A nanobody against an actinomycete transcriptional regulator

The target was a transcriptional regulator from Actinomycetes, or possibly one domain of it: MAETTTVPAPVADRLLDGLASSIGERGYRDTTVADVVRHARTSKRTFYQQFAGKDECLIELLRRNNADLIAAIAAAVDPDADWQAQIRQAVDAYIEHIDSRAAITLCWIREAPALGAVARPLHRQVMAELTELLVTLTGSAGFRRAGLAPVTPPLALILLGGLRELTALFVEDGRDVQGLAEPAVTAATALVGAR

The starting binder was a nanobody (VHH): DVQLVESGGGLVQPGGSLRLSCAASGDISSIFLIGWYRQAPGKQRELVATILRSGSIYYADSVKGRFTISRDNAKNTVYLQMNSLRPEDTAVYYCNAFVIRGPAGYVRYWGQGTLVTVSS

Predicted structure:
């Protein structure tokens, strides 16, 4: 897409929603194009007009999901709040995001890596954006008045990696993702504050 | 600094359309994301739509399928095409930029707001 974007086709969005529904019902691996179009209330012909296959549909669904996550975290964090409150705000936004999207989140963590070259550009983009967000958020007024420098990109990656693994384990075990809050806040506070 | 100027608001009947514009100027290379918030009378300001620097797009559920955000980098302008407008879309619409300030921080810039009224 060039610097000016066009209006997305409504049928493409319906297909992304259909894929999301099927992932929630049976998981990505067991989802077929027939399942996607059933949930989207359209046809396989329409699907193949929009996507080459379910993997390409998944990439666009995950791109949308990551943009939603970044926007939610950025909107939730008050840069003038105390740094511990900002960590809580970010974690709460993350948990709220995954609470309604647990299956898609698990798919991002466990299934997308198996797609290899198809998913590699998206993975690079998402990790760079999330890393930049964390570095940026930890440089706010609340962190500066506490004498804290922004996290480095390697430390941001360590925090993101730990959180994604813990999230995957909770979702795989059928545990309430609200239980992620205290471990995530504790770990983020310790990692950011120890510097 | 970044300056944001909104335009395009007005009175429209239910089911109608409007296009809002947000012209950005100043140190715009540091904008990480830019988008639209709205505030209805007596309500808190809510996020409507954003575009990340990468081009990735977010929409609030209440506007998905009806609103389209787009960006013209040659004009440094972000647009919000609002279709199928409803009375509950009545609000002051604000452009907002999340701007990275060097290695240590960020700032949000707000436009002045543009009023959208949806009424028969």
């Amino acid at each position: 897409m060039a610097e000016t974007t066009t209006v997305p086709a409504p049928v493409a969005d319906r297909l992304l929603d259909g894929l999301a529904s099927s992932i929630g019902e049976r998981g990505y691996r067991d989802t077929t194009v027939a399942d996607v179009v059933r949930h989207a209330r359209t046809s396989k012909r329409t699907f193949y007009q929009q996507f080459a296959g379910k993997d390409e549909c998944l990439i666009e669904l995950l791109r949308r999901n990551n943009a939603d996550l970044i926007a939610a975290i950025a909107a939730a964090v008050d840069p003038d709040a105390d740094w511990q409150a900002q960590i809580r705000q970010a974690v709460d936004a993350y948990i709220e995001h995954i609470d309604s999207r647990a299956a898609i989140t698990l798919c991002w963590i466990r299934e997308a890596p198996a797609l290899g070259a198809v998913a590699r550009p998206l993975h690079r983009q998402v990790m760079a954006e999330l890393t930049e967000l964390l570095v940026t958020l930890t440089g706010s007024a609340g962190f500066r008045r506490a004498g804290l420098a922004p996290v480095t990109p390697p430390l941001a990656l360590i925090l993101l990696g730990g959180l994604r693994e813990l999230t995957a384990l909770f979702v795989e075990d059928g545990r309430d993702v609200q239980g992620l809050a205290e471990p995530a806040v504790t770990a983020a506070t310790a990692l950011v504050g120890a510097r | 600094d970044v300056q944001l100027v909104e335009s395009g608001g007005g009175l429209v009947q239910p089911g109608g359309s409007l296009r809002l514009s947000c012209a950005a100027s100043g140190d715009i290379s540091s904008i990480f994301l830019i988008g639209w918030y709205r505030q209805a009378p007596g309500k808190q300001r809510e996020l409507v739509a954003t575009i990340l620097r990468s081009g990735s797009i977010y929409y609030a559920d209440s506007v998905k399928g009806r609103f389209t955000i787009s960006r013209d980098n040659a004009k440094n302008t972000v647009y919000l095409q609002m279709n199928s407008l409803r009375p509950e879309d009545t609000a002051v619409y604000y452009c907002n930029a999340f701007v990275i300030r060097g290695p240590a921080g960020y700032v949000r810039y707000w436009g002045q707001g543009t009023l959208v009224t949806v009424s028969s």

All structures and all effects on binding were computed, not measured. The starting design could not be placed on the target with confidence, so its contacts were unknown. Nanobody residues are numbered sequentially, and each step was made on, and compared with, the best design so far, called the incumbent.

1. The binder received p.Tyr58Lys in CDR2 and p.Tyr106Phe in CDR3, where neither tyrosine had a known partner. For this variant, predicted binding deteriorated, and the starting design remained the incumbent. The variant also lacked a reliable placement, so contacts could not explain the result.

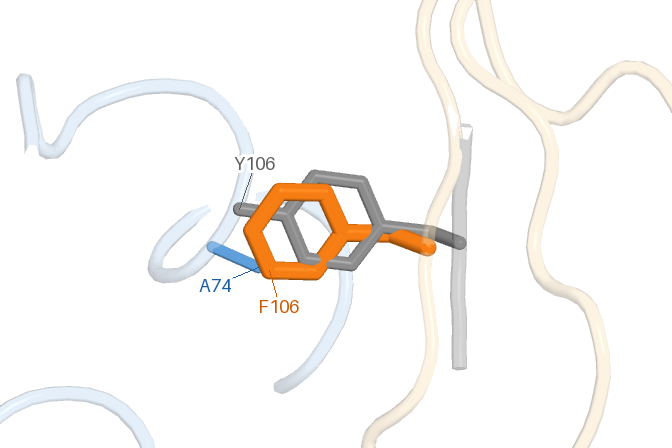
The p.Tyr106Phe change near target Ala74, with the old binder laid onto the new pose, the old side chain gray, the new one orange and the target blue. Each close-up shows one of several predicted models, with close polar atoms joined by dashes; the text follows the consensus of the predictions, so the two can differ.

2. Two changes were made at small residues with no assigned contacts: p.Ser54Asn in CDR2 and p.Ala104Gln in CDR3. The computed outcome for binding was a decline, and neither was kept. Both introduced larger amide side chains, but the complex remained undefined and their effects could not be separated.

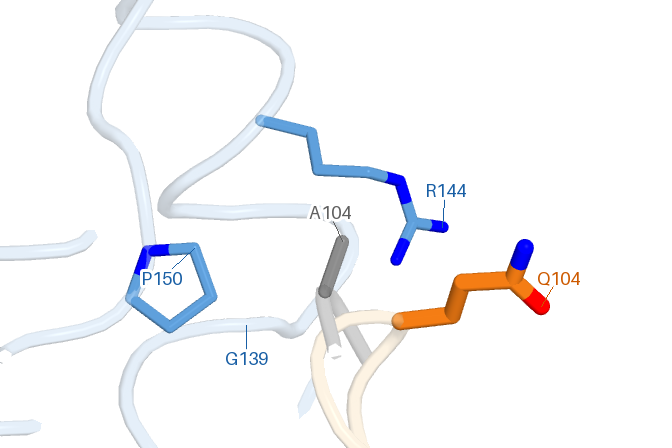
The p.Ala104Gln change with target Gly139, Arg144 and Pro150.

3. The changes p.Tyr106Met and p.Arg108His replaced two CDR3 residues whose partners were unknown. Upon these changes, the complex was predicted to form more readily, and the variant became the incumbent. The binder now had a defined position, with Met106 resting against target Pro79, Thr136 and Leu137, and His108 grazing target Ala74. A flexible, nonpolar methionine may have suited this largely hydrophobic patch better than tyrosine, although either change could have produced the gain.

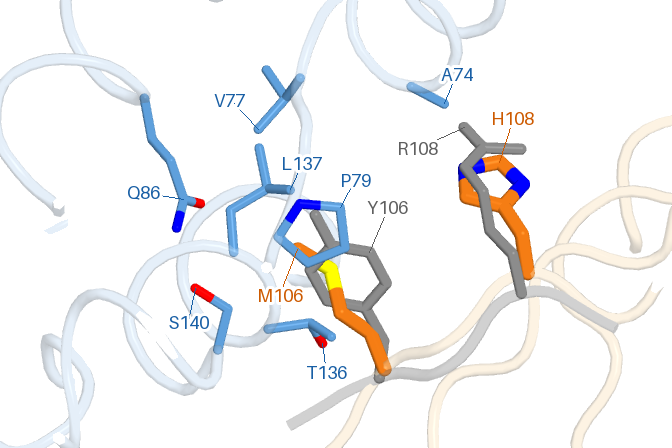
The p.Tyr106Met and p.Arg108His changes with target Ala74, Pro79, Thr136, Leu137 and their neighbours.

4. The binder was changed in CDR3 by p.Ala104Trp and p.His108Ile. Ala104 had made a backbone hydrogen bond to target Arg144, and His108 had lightly touched target Ala74. What followed for predicted binding was severe impairment, and the pair was discarded. No dependable arrangement of the complex remained. The bulky indole may have displaced the loop, or the branched isoleucine may have been a poor substitute for a flat, polar ring.

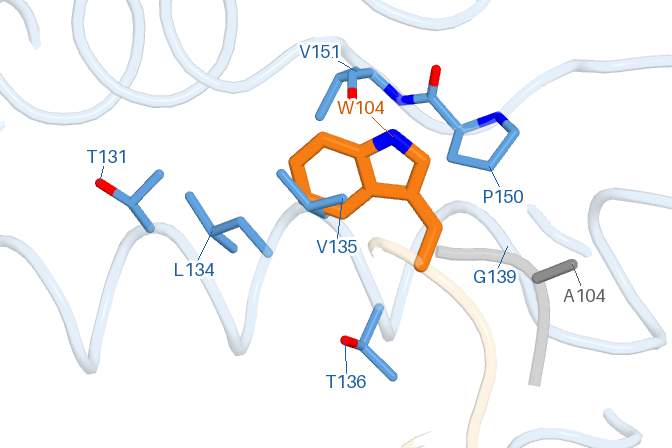
The p.Ala104Trp change, laid onto the earlier pose, among target residues including Val135, Thr136, Gly139 and Pro150.

5. This step combined p.Leu52Phe in CDR2 with p.Met106Tyr in CDR3. Leu52 had lain against target Ala67 and Ile70, and Met106 against target Pro79, Thr136 and Leu137. For this variant, modelled binding deteriorated sharply, and the incumbent stood. The binder lost its defined position. Rigid aromatic rings may have fitted poorly where aliphatic chains had sat, though neither change was tested alone.

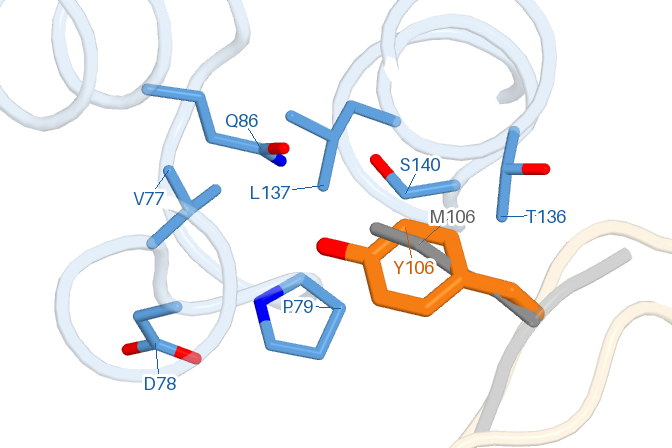
The p.Met106Tyr change among target residues including Pro79, Thr136, Leu137 and Ser140.

6. A single change, p.Gly105Leu, was made at a CDR3 glycine that had brushed target Thr136, Gly139 and Arg144. The predicted outcome for binding was a decline, so glycine stayed. The variant's placement was uncertain. The loop perhaps needed glycine's backbone freedom, or ran too close to the target to admit a side chain.

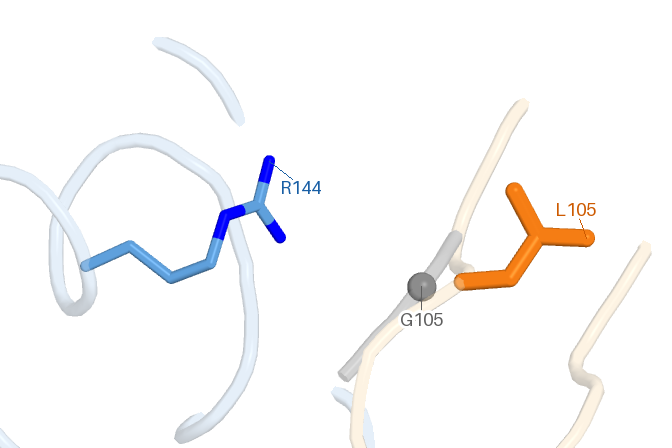
The p.Gly105Leu change beside target Arg144.

7. The change p.Phe98Ile removed a CDR3 ring that had rested on target Ala74 and Leu133. Upon this change, the modelled complex formed far less readily, and Phe98 was retained. No contacts could be trusted for the isoleucine. Since both residues are hydrophobic, the reach and flat shape of the ring probably mattered more than nonpolar character alone.

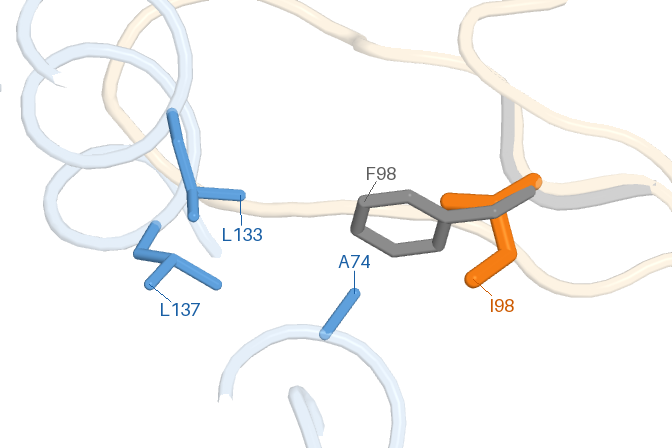
The p.Phe98Ile change, laid onto the earlier pose, with target Ala74, Leu133 and Leu137.

8. The binder was changed by p.Gly102Thr, at a CDR3 residue in marginal contact with target Thr136. What followed was an enhancement of predicted binding, and the variant became the incumbent. Thr102 had no lasting contact with the target, and a hydrogen bond from framework Ser84 to the backbone of target Thr5 disappeared. The contacts therefore did not explain the gain, although threonine may have steadied the loop by restricting its backbone.

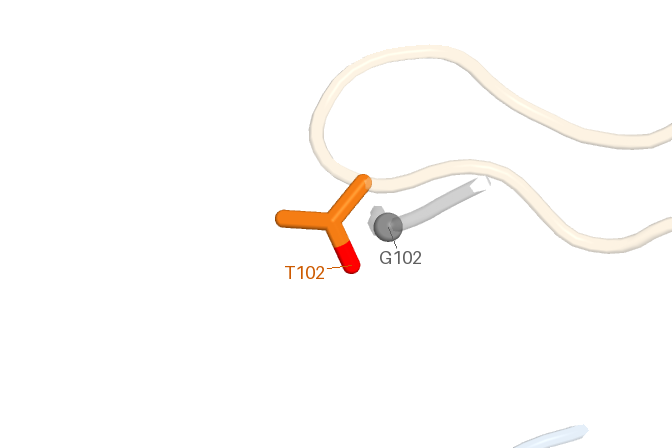
The p.Gly102Thr change, with no target residue near enough to be drawn.

9. This step paired p.Leu33Trp in CDR1 with p.Ile57Gln in CDR2. Leu33 had just reached target Ile70 and Ala74, and Ile57 had skimmed target Ala67. For this variant, computed binding deteriorated greatly, and both changes were dropped. The binder could no longer be placed reliably. Tryptophan may have been too large for the space beside the target helix, while glutamine may have weakened a nonpolar edge of the interface.

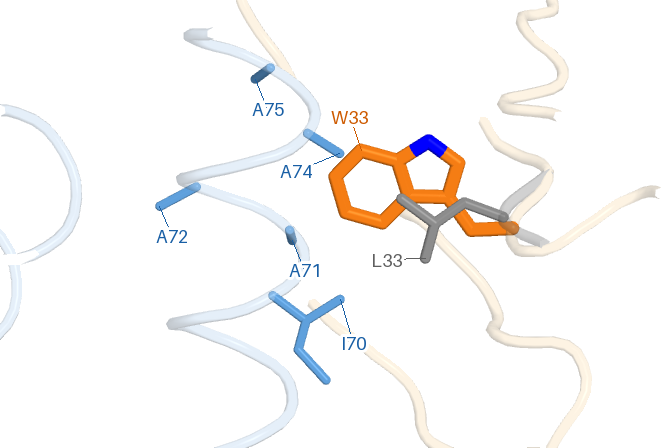
The p.Leu33Trp change, laid onto the earlier pose, with target Ile70, Ala71, Ala72, Ala74 and Ala75.

10. The change p.Arg101Leu was made at a CDR3 arginine with no persistent target partner. The expected outcome for binding was a decline, and arginine was kept. Leu101 found no steady partner either, although binder Ala104 now lay against target Pro150. The contacts gave no clear reason, but losing a positive charge may have reduced attraction to the target helix bearing Glu129 and Glu132.

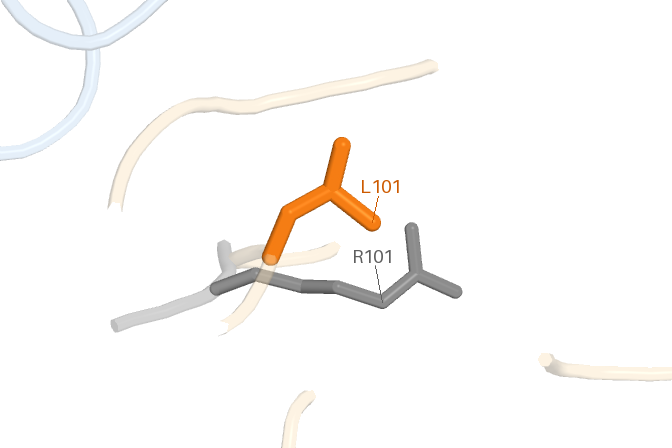
The p.Arg101Leu change, with no target residue within drawing range.

11. The change p.Arg53Tyr replaced a CDR2 arginine that had formed a salt bridge with target Glu132. Upon this change, the complex was predicted to form much less readily, and the incumbent was unchanged. The variant had no well-defined position. A neutral tyrosine cannot pair its charge with a carboxylate as arginine does, which suggested that the salt bridge had been an anchor.

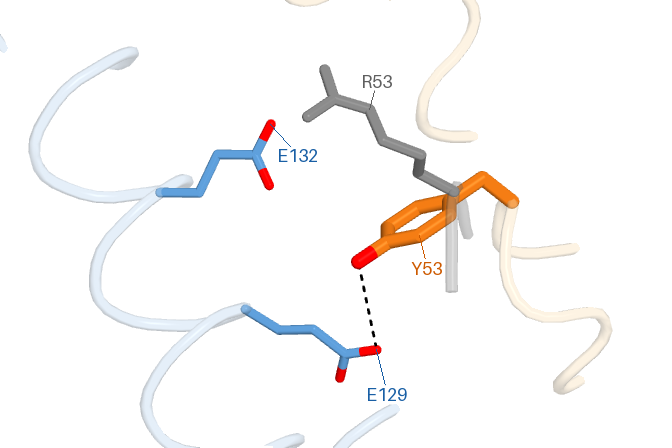
The p.Arg53Tyr change with target Glu129 and Glu132.

12. The binder was changed in CDR2 by p.Ser54Tyr. The serine had sat against target Gln125 and hydrogen-bonded to target Glu129. A large impairment of modelled binding followed, so serine stayed. The arrangement of the complex became uncertain. Tyrosine also carries a hydroxyl, but its ring probably held that group too far out and crowded the helix.

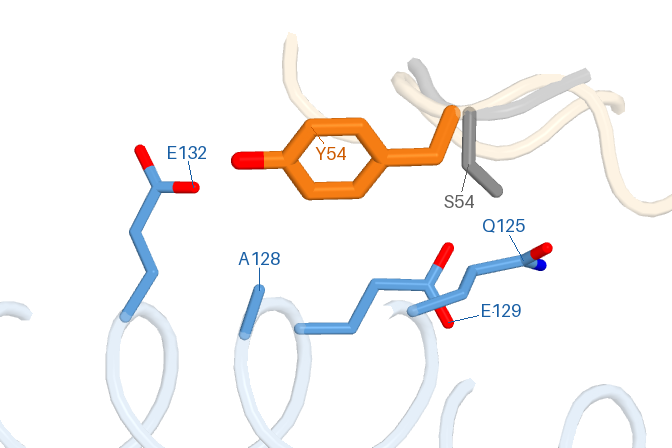
The p.Ser54Tyr change with target Gln125, Ala128, Glu129 and Glu132.

13. This step introduced p.Met106Pro in CDR3, where methionine had covered target Pro79, Thr136 and Leu137. For this variant, predicted binding improved greatly, and it became the incumbent. Pro106 fitted against target Thr136, Leu137 and Ser140. Elsewhere, binder Arg101 gained packing and a salt bridge with target Glu132, and framework Leu47 met target Ala75, while binder Phe98 lost its contact with target Leu133. Proline's compact ring probably supplied nonpolar contact while holding the loop in a shape that suited the wider interface.

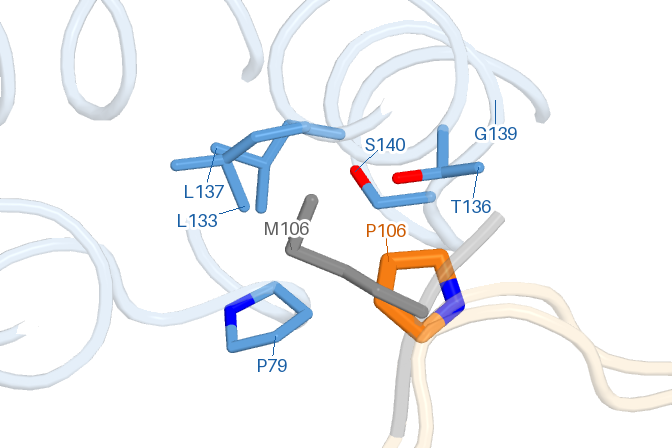
The p.Met106Pro change among target residues including Pro79, Thr136, Leu137 and Ser140.

14. The change p.Pro106Gly removed the ring that had contacted target Thr136, Leu137 and Ser140. The computed outcome for binding was a steep decline, and proline was retained. Gly106 made a backbone-to-backbone hydrogen bond with target Thr136, and binder Ser56 gained a hydrogen bond to target Gln125, but binder Arg101 no longer lay against target Glu132 and Thr136. The new bonds apparently could not offset the lost packing and a more flexible loop.

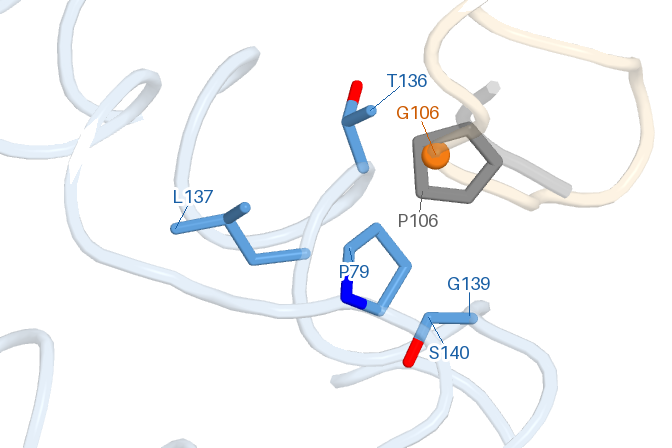
The p.Pro106Gly change with target Pro79, Thr136, Leu137, Gly139 and Ser140.

15. The changes p.Phe98Tyr and p.Arg101Ser were made together in CDR3. Phe98 had rested on target Ala74, while Arg101 had lain along target Glu132 and Thr136, forming a salt bridge with the former. Upon these changes, the modelled complex formed far less readily, and neither was kept. Tyr98 still met target Ala74, but Ser101 only grazed the arginine's former partners. Binder His108 lost its packing with target Pro79, although binder Ser54 gained packing and a hydrogen bond with target Gln125. Losing the arginine's charge and length was a plausible cause, but the added hydroxyl at position 98 could have contributed.

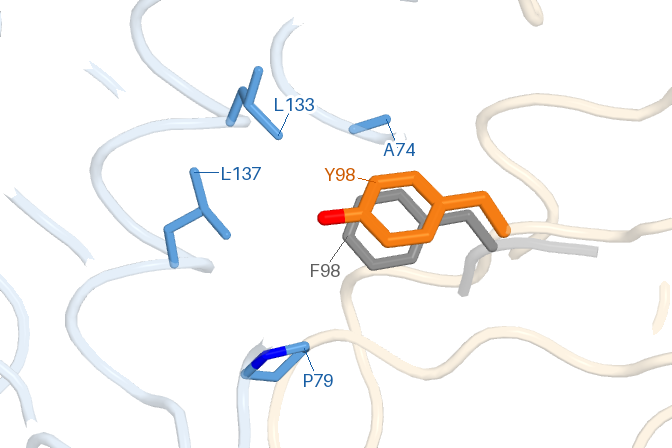
The p.Phe98Tyr change with target Ala74, Pro79, Leu133 and Leu137.

The best design overall came from step 13 and differed from the start by p.Gly102Thr, p.Tyr106Pro and p.Arg108His. It had a confidently modelled interface and was predicted to bind far better than the starting nanobody.

Its sequence was: DVQLVESGGGLVQPGGSLRLSCAASGDISSIFLIGWYRQAPGKQRELVATILRSGSIYYADSVKGRFTISRDNAKNTVYLQMNSLRPEDTAVYYCNAFVIRTPAGPVHYWGQGTLVTVSS

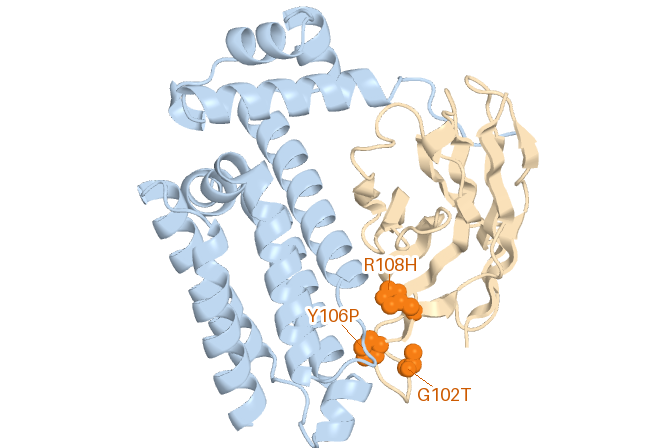
The whole final complex, with the target pale blue, the binder pale orange and the side chains that differ from the start as orange spheres.

The predictions favored a binder that covered the target's alanine-rich helix with well-fitted nonpolar side chains. Binder Phe32 and Leu52 met target Ile70, framework Tyr37 and Leu47 met target Ala75, and binder Tyr58 lay on target Asp68 and Ala71. Over target Ala74, phenylalanine at binder position 98 was strongly preferred to isoleucine. Binder His108, never tested alone, hydrogen-bonded to the backbone of that alanine and contacted target Pro79.

Along the target helix bearing Glu129 and Glu132, the predictions favored arginines at binder positions 53 and 101, both paired with Glu132, and a small hydrogen-bond donor, Ser54, facing Glu129. In CDR3 they favored proline at 106 against target Thr136, Leu137 and Ser140, with glycine at 105 and threonine at 102. That loop also set Ile100 against target Glu132 and Thr136 and offered the backbone of Pro103 to target Arg144. The predictions disfavored removing either arginine, placing glycine at 106, or adding bulk at 54 or 105. Aromatic replacements at 33, 52, 104 and 106 also fared poorly, though each was tried only alongside another change.